The target is RlpA-like protein, a double-psi beta-barrel domain containing protein.

Target sequence: MNVLATSFADPADVAAFKRCKAKGKSDMACFKVGDNGIGKWGHNTAQEHTPMCALPRDVWKKAGKKGGDKVRVWRDNRSVVGILGDTMPLTANIKNGAGIDLNPAFAKALGFKPPFLTPVNWEWYTDVN

Starting minibinder: MLERLERILELFFRRRPSSRGIRQWRELFGEPPSEEALYRRIYRELEADYGPELEEIEREVDA

A model of the two together, with the target as the first chain:
């Protein structure tokens, strides 16, 4: 699959959420300034070691995949295997052109600095790859 | 309408963590024309995944 990749799970957004919660504000109020970094299946997508991505709901549902399933992303001379850690809206409802979101660990391993909207290739990772 | 929708989303996000805040949803949806339009689009995406949970929350809001 050739798609545009963006970033997500920015640690700065998690820090902003925590600071907001420390002031005693509601979750909804704090989601206006950040997020808590936890994906649909409970993964901490903002952590620094494991490459994680998000894919549109129609994409992973049609493939019969779910959180924890492996995804290979590559461009140029870099290839990285990570896991599906979160969902994105249905493809038809995404208006910024993104087809995959990459967490900090995935972006770093591919040599991308947030913010970005840049072409990558990706595939479901199997033993034969 | 907006107030009720915002209360439903508040209760949902109290129950479920999210790696996406309101700013990130706004970016993905291409800057919807109003806060109501944004919250309706967020609701529709959550309904597709969590419809029964949202129905439960709506009953709580109505009680």
């Amino acid at each position: 699959m050739n798609v545009l990749a963006t970033s997500f799970a920015d640690p700065a957004d998690v820090a902003a959420f925590k600071r907001c919660k420390a002031k005693g504000k509601s979750d909804m109020a704090c989601f206006k300034v950040g997020d808590n970094g936890i994906g649909k299946w409970g993964h901490n997508t903002a952590q620094e070691h494991t490459p994680m991505c998000a894919l549109p709901r129609d994409v992973w549902k049609k493939a019969g995949k779910k959180g924890g399933d492996k995804v290979r992303v590559w461009r140029d001379n870099r290839s990285v295997v990570g896991i599906l850690g979160d969902t994105m809206p249905l493809t038809a409802n995404i208006k910024n052109g993104a087809g995959i979101d990459l967490n900090p660990a995935f972006a770093k391993a591919l040599g991308f600095k947030p913010p970005f909207l840049t072409p990558v290739n990706w595939e479901w990772y199997t033993d034969v790859n | 309408m907006l107030e009720r929708l915002e209360r439903i989303l508040e209760l949902f996000f109290r129950r479920r963590p999210s790696s996406r805040g309101i700013r990130q949803w706004r970016e993905l949806f291409g800057e919807p024309p109003s806060e109501e339009a944004l919250y309706r689009r967020i609701y529709r995406e959550l309904e597709a995944d969590y419809g029964p949970e949202l129905e439960e929350i709506e009953r709580e809001v109505d009680a």

All structures and outcomes here are model predictions, not experimental measurements.

## Mutant 1

How does P17Q/F29E/Y50R compare with the reference, the best binder so far and for now the starting design?

Prediction: Binding is weaker, with no reliable pose. In the reference, loop residue Pro17 packs on target Ile38, Phe29 in helix 2 on target Pro89 and Asn93, and Tyr50 in helix 3 hydrogen-bonds to target Lys40. A charge beside proline or an arginine facing lysine could each be costly.

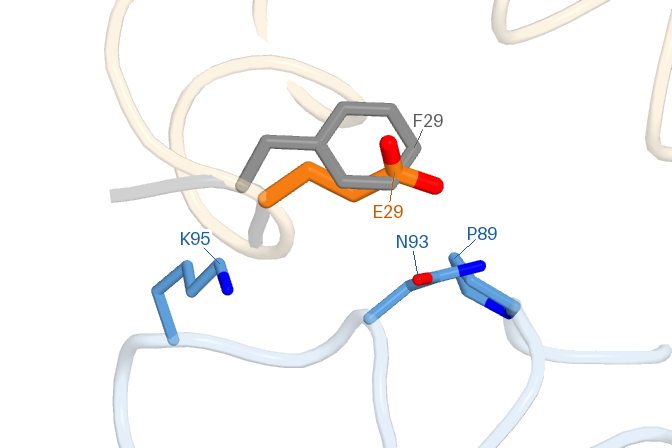
F29E near target Pro89, Asn93 and Lys95, with the old side chain gray, the new one orange and target residues blue. Each close-up shows one of several predicted models, with close polar atoms joined by dashes; the discussion ignores those that don't recur across predictions.

## Mutant 2

What does P17Y do on its own?

Prediction: It is tolerated, leaving binding about the same. Tyr17 keeps proline's contact with target Ile38 and also reaches target Gly42. This loop position appears to have room for a ring without profiting from it. The reference stays.

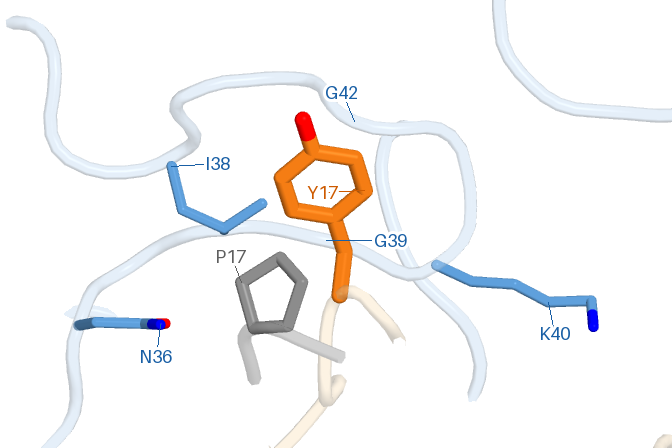
P17Y with target Asn36, Ile38, Gly39, Lys40 and Gly42.

## Mutant 3

How does S19R/R20A/Y39F fare?

Prediction: The combination is damaging, and the binder cannot be placed with confidence. In the reference loop, Ser19 hydrogen-bonds to target Asp86 and the Ile38 backbone, while Arg20 bonds to the target's Thr87 backbone and forms a salt bridge with its Asp101. Tyr39 in helix 3 packs on target Met28. Arginine may crowd the serine's site, and alanine cannot replace a salt bridge.

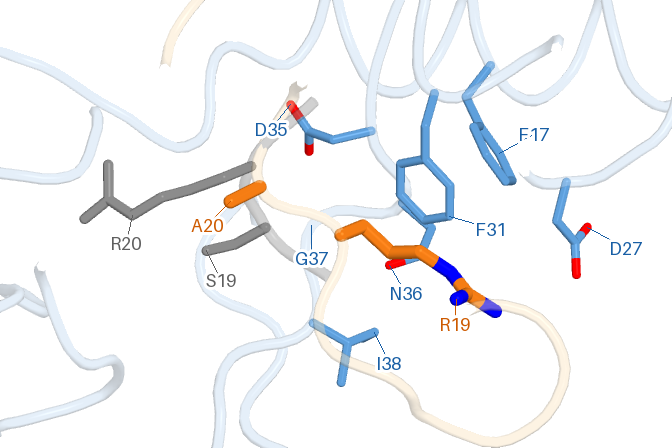
S19R and R20A laid onto the earlier design's pose, with target residues including Phe31, Asp35, Gly37 and Ile38.

## Mutant 4

What follows from L9H/Y39Q?

Prediction: This is expected to be a weaker binder, with no dependable pose. Leu9 in helix 1 and Tyr39 both pack on target Met28 in the reference. More polar replacements probably suit the greasy methionine less well, though either edit could be responsible.

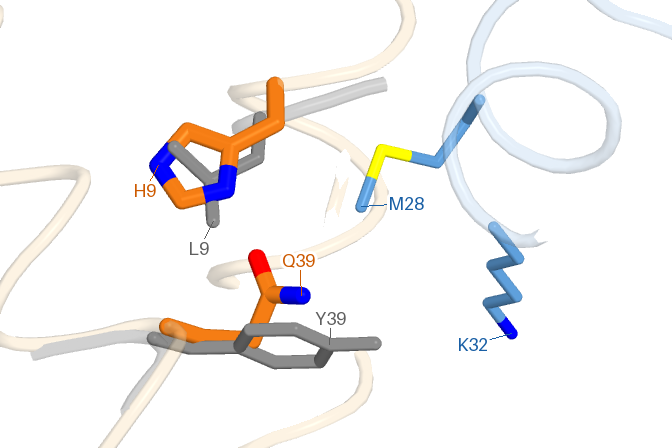
Y39Q and L9H near target Met28 and Lys32.

## Mutant 5

What is the effect of F29Y?

Prediction: The effect is negative, and the pose becomes uncertain. Tyrosine merely adds a hydroxyl to the binder ring that packs on target Pro89 and Asn93. The site may lack space or a hydrogen-bonding partner for that group.

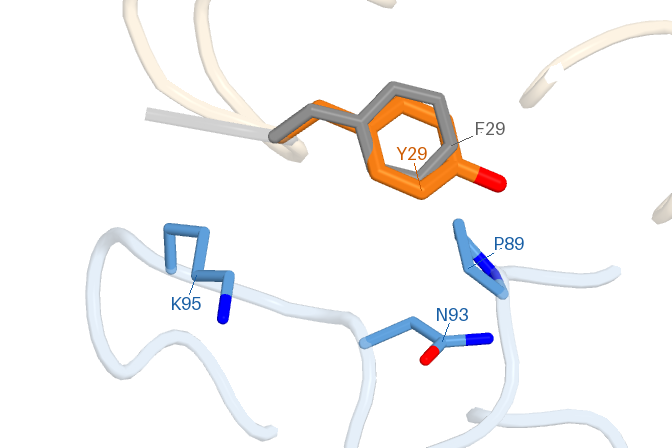
F29Y beside target Pro89, Asn93 and Lys95.

## Mutant 6

How does the loop respond to P17M/R20Q?

Prediction: Binding is weaker, and no convincing complex emerges. Methionine replaces the proline on target Ile38, and neutral glutamine cannot reproduce Arg20's salt bridge to target Asp101. Since binder position 17 tolerates tyrosine, the lost charge is the likelier cause, but it is not isolated.

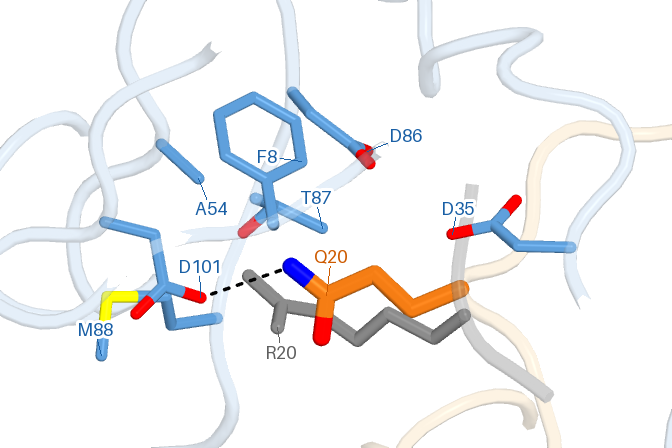
R20Q among target residues including Asp86, Thr87 and Asp101.

## Mutant 7

What happens with E45V/D49A in helix 3?

Prediction: The pair is damaging and leaves the binding mode unresolved. In the reference, Glu45 packs on target Pro89 and hydrogen-bonds to the target's Asn93 and Leu90 backbone, while Asp49 pairs with target Lys40. Neither new side chain can make those polar bonds.

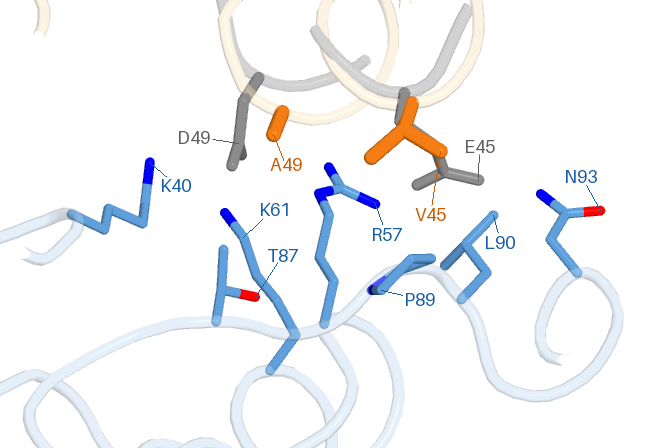
E45V and D49A with target residues including Lys40, Pro89, Leu90 and Asn93.

## Mutant 8

How does P17G/F29L compare?

Prediction: Binding is stronger, and this becomes the reference. Leu29 keeps the packing on target Pro89 and Asn93, while Gly17 only grazes target Phe31, Asn36 and Ile38. In helix 1, binder Arg14 gains packing and a salt bridge with target Asp27, and binder Arg16 bonds to the target's Lys40 backbone. Glycine may let the loop settle differently, or leucine may fit better; the credit cannot be divided.

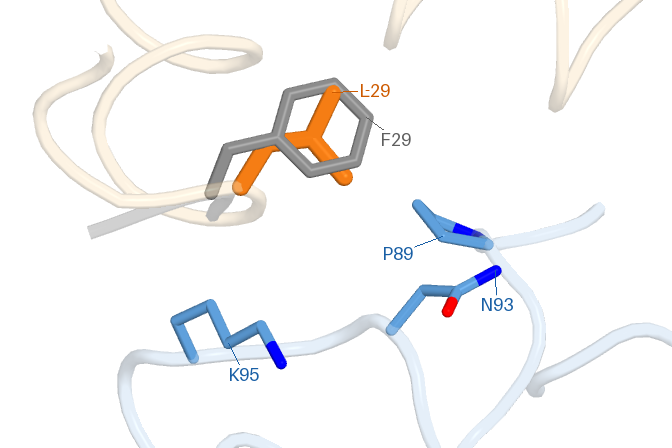
F29L beside target Pro89, Asn93 and Lys95.

## Mutant 9

What does S18Q/S19P do to the loop?

Prediction: The effect is negative. Gln18 stays on target Phe31 but trades Ser18's backbone-to-backbone bonds with target Asn36 and Gly37 for one with Ile38. Pro19 packs broadly on target Phe8, Gly37, Ile38, Gly39 and Asp86, but lacks serine's hydrogen bonds. Binder Glu6 and Arg14 also lose packing on target Met28 and Asp27, respectively. Disturbed backbone pairing may outweigh the new packing.

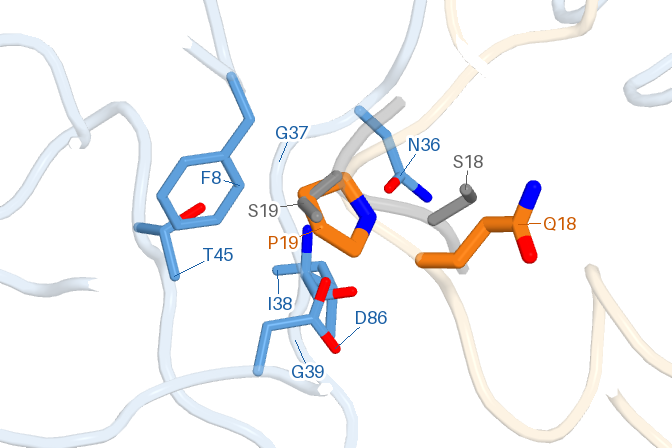
S19P and S18Q with target residues including Phe8, Asn36, Gly37, Ile38 and Asp86.

## Mutant 10

What comes of R14I/G17L/L29I?

Prediction: This is expected to be a much weaker binder, without a trustworthy pose. Ile14 cannot form arginine's salt bridge to target Asp27, Leu17 restricts the loop more than glycine does, and beta-branched Ile29 changes the shape offered to target Pro89 and Asn93. Any of these could contribute.

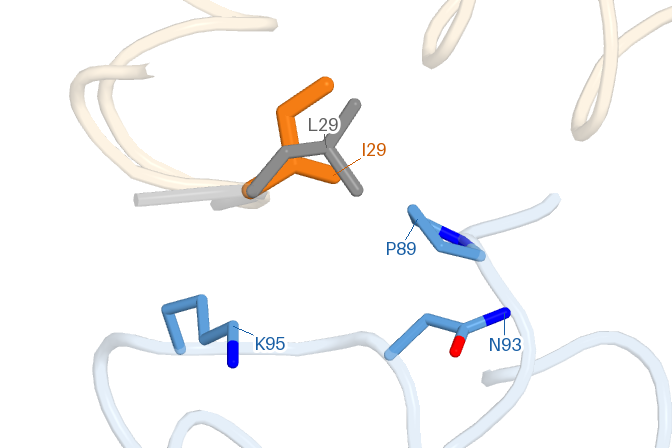
L29I near target Pro89, Asn93 and Lys95.

## Mutant 11

What does R14Y do alone?

Prediction: Binding is weaker. Tyr14 still packs on target Asp27, but the salt bridge is gone. This suggests that arginine's charge contributes something that contact alone does not supply.

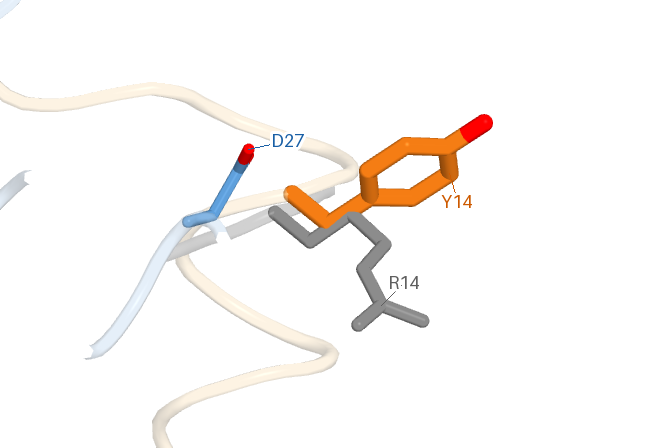
R14Y next to target Asp27.

## Mutant 12

How does E6Y/S19W/E35Y fare?

Prediction: It is very damaging. Binder Glu6 in helix 1 and Glu35 in helix 3 both lose salt bridges to target Lys32; Tyr6 just brushes target Met28, and Tyr35 only packs on the lysine. Trp19 lies on target Phe31, abandoning serine's bonds to target Ala9, Ile38 and Asp86. Binder Arg14 also leaves target Asp27. Tryptophan probably does not fit the serine's site, and new contacts elsewhere fail to compensate.

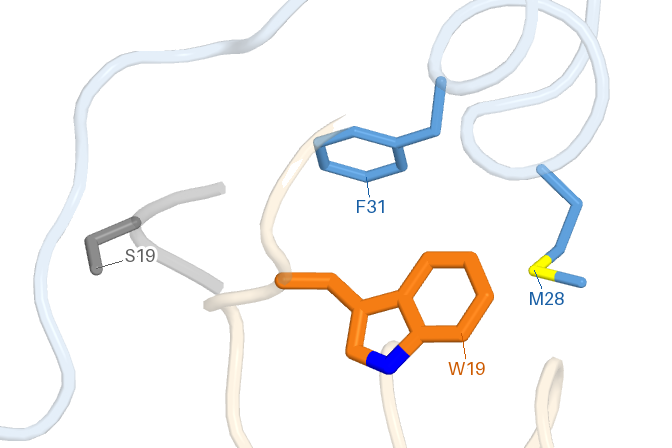
S19W near target Met28 and Phe31, with the old binder laid onto the new pose.

## Mutant 13

What is the effect of E45P?

Prediction: Binding is much weaker, and no pose is well supported. Proline cannot make Glu45's hydrogen bonds to the target's Asn93 and Leu90 backbone, and it may also distort helix 3 where the binder meets target Pro89.

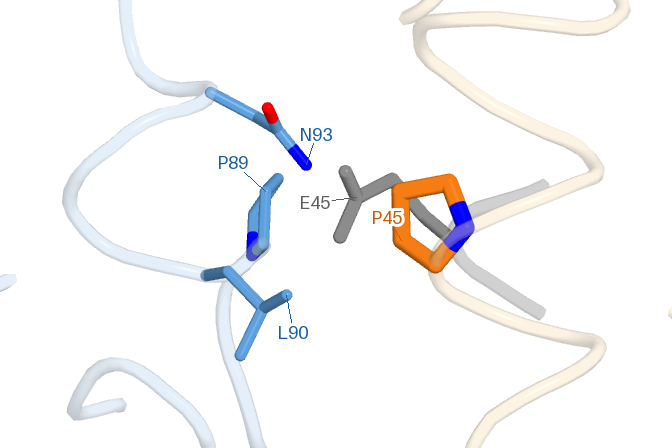
E45P laid onto the earlier design's pose, with target Pro89, Leu90 and Asn93.

## Mutant 14

And A48P, in the same helix?

Prediction: It is advantageous and becomes the reference. Pro48 packs on target Arg57, as alanine does. Elsewhere, binder Glu10 gains a bond to the target's Met28 backbone, while binder Leu9 and Tyr39 lose packing on Met28 and binder Tyr50 loses it on target Lys40. These contacts do not clearly explain the gain.

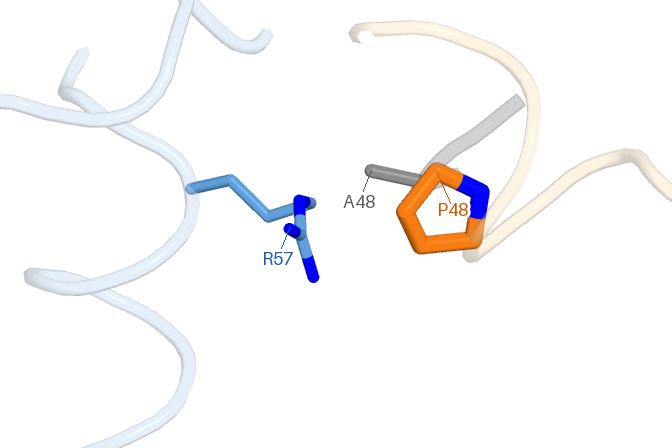
A48P beside target Arg57.

## Mutant 15

What does R20K change?

Prediction: The edit is tolerated, with binding essentially unchanged. Like Arg20 in the current reference, Lys20 forms salt bridges with target Asp86 and Asp101 and bonds to the target's Thr87 backbone. Positive charge seems to matter more than which residue supplies it. The reference keeps arginine.

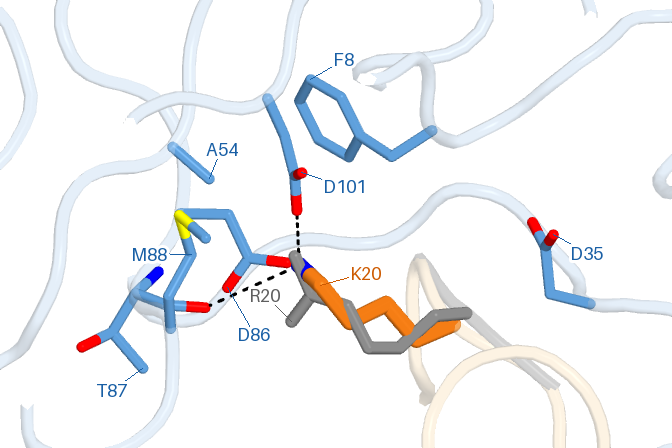
R20K among target residues including Asp86, Thr87 and Asp101.

## Mutant 16

How does S19P/P33E/D49L compare?

Prediction: This is expected to be a stronger binder, and it becomes the reference. Pro19 gives up serine's bonds to target Ile38 and Asp86 but packs on both, as well as on target Phe8, Gly37 and Gly39. Unlike in mutant 9, it keeps the backbone bond to target Ala9, and binder Ser18 is retained.

Leu49 exchanges aspartate's salt bridges with target Lys40 and Lys61 for packing on target Trp60, while staying on target Arg57. Binder loop position 33 makes no lasting target contact before or after. Better nonpolar packing is a plausible reason, but no single edit can claim the gain.

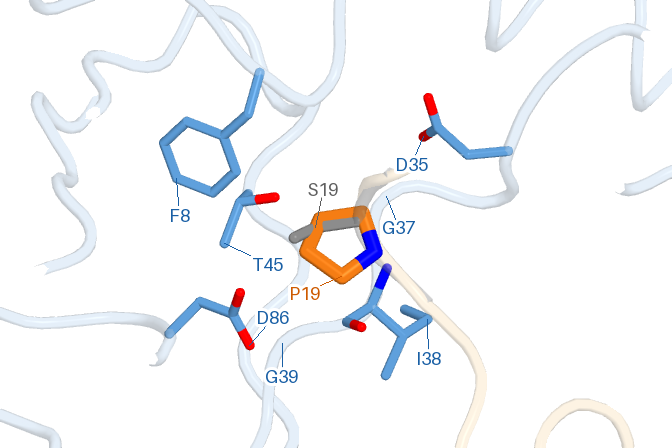
S19P with target residues including Phe8, Gly37, Ile38, Gly39 and Asp86.

## Mutant 17

What follows from L9S?

Prediction: The effect is strongly negative. Leu9 only skims target Met28 in the reference, and Ser9 makes no steady contact. Yet binder Glu6 also loses its packing on Met28, and binder Glu10 its bonds to the target's Ser26 and Asp27 backbone. Leucine may hold helix 1 in position, which would also fit mutant 4.

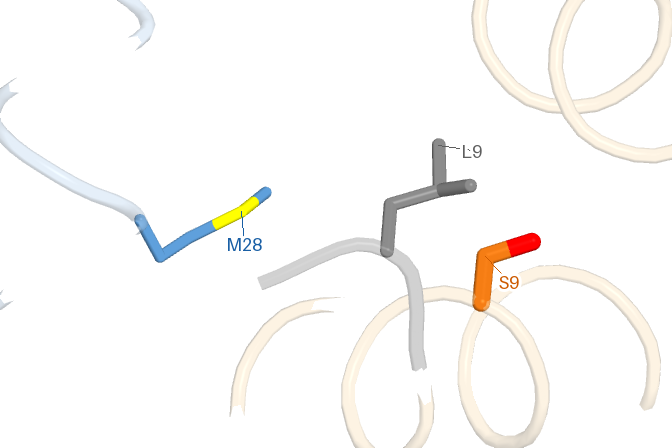
L9S near target Met28.

## Mutant 18

What happens with W25Y/E45A?

Prediction: Binding is much weaker. In helix 2, Tyr25 loses tryptophan's slight contact with target Pro89. Ala45 still packs on Pro89 but gives up glutamate's salt bridge to target Arg57 and its bonds to target Leu90 and Asn93. Binder Glu10 and Ile22 lose contacts too. The missing carboxylate is a likely cause, consistent with mutants 7 and 13, though W25Y may contribute.

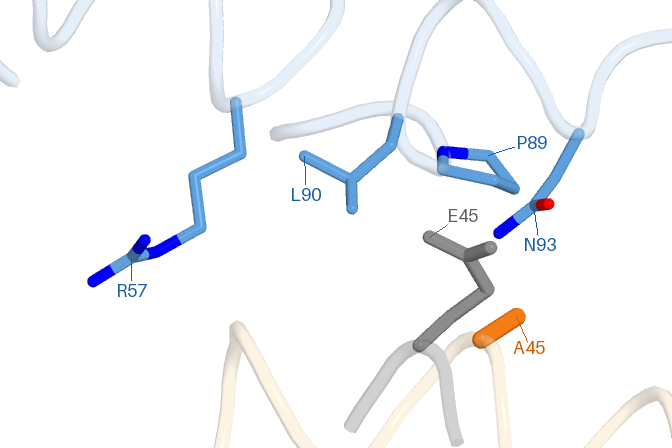
E45A with target Arg57, Pro89, Leu90 and Asn93.

## What the target asks of a binder

The best design is mutant 16, which carries P17G/S19P/F29L/P33E/A48P/D49L. Its modelled interface is confident, and its predicted binding is far stronger than that of the starting design.

Final sequence: MLERLERILELFFRRRGSPRGIRQWRELLGEPESEEALYRRIYRELEPLYGPELEEIEREVDA

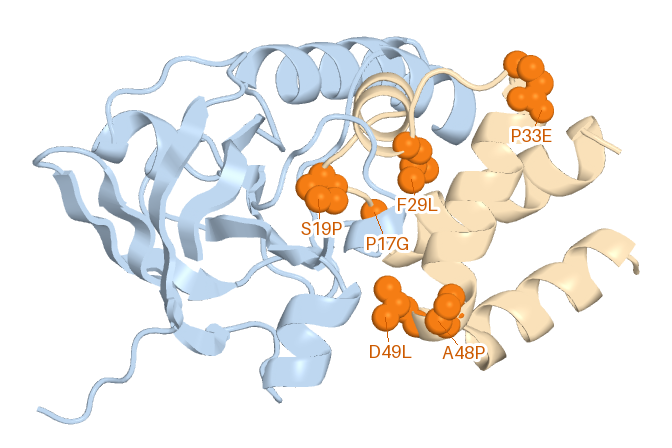
The whole final complex, with the target pale blue, the binder pale orange and side chains that differ from the start as orange spheres.

The predictions favor a binder loop that lies closely against target Asn36 to Gly39. Ser18 supplies backbone hydrogen bonds, position 19 takes a compact residue (serine, or proline with Ser18 retained), and position 20 offers arginine or lysine to target Asp86 and Asp101. Position 17 has more latitude, with glycine in the best design.

On the binder's helices, they favor Glu45 facing target Arg57, Leu90 and Asn93, Arg14 near target Asp27, and a hydrophobic Leu9 beside target Met28. The best design also keeps Glu6 and Glu35 paired with target Lys32, Glu10 bonded to target Ser26 through Met28, and Phe13 on target Phe31. Leu29 covers target Pro89 and Leu49 meets target Trp60, though each arrives with other edits. Pro48 is favored for unclear reasons.

The predictions argue against a polar residue at binder position 9, tyrosine at 14 or 29, and proline at 45. On the less direct evidence of combined edits, they also disfavor bulky residues at 19, neutral ones at 20, and losing the carboxylate at 45.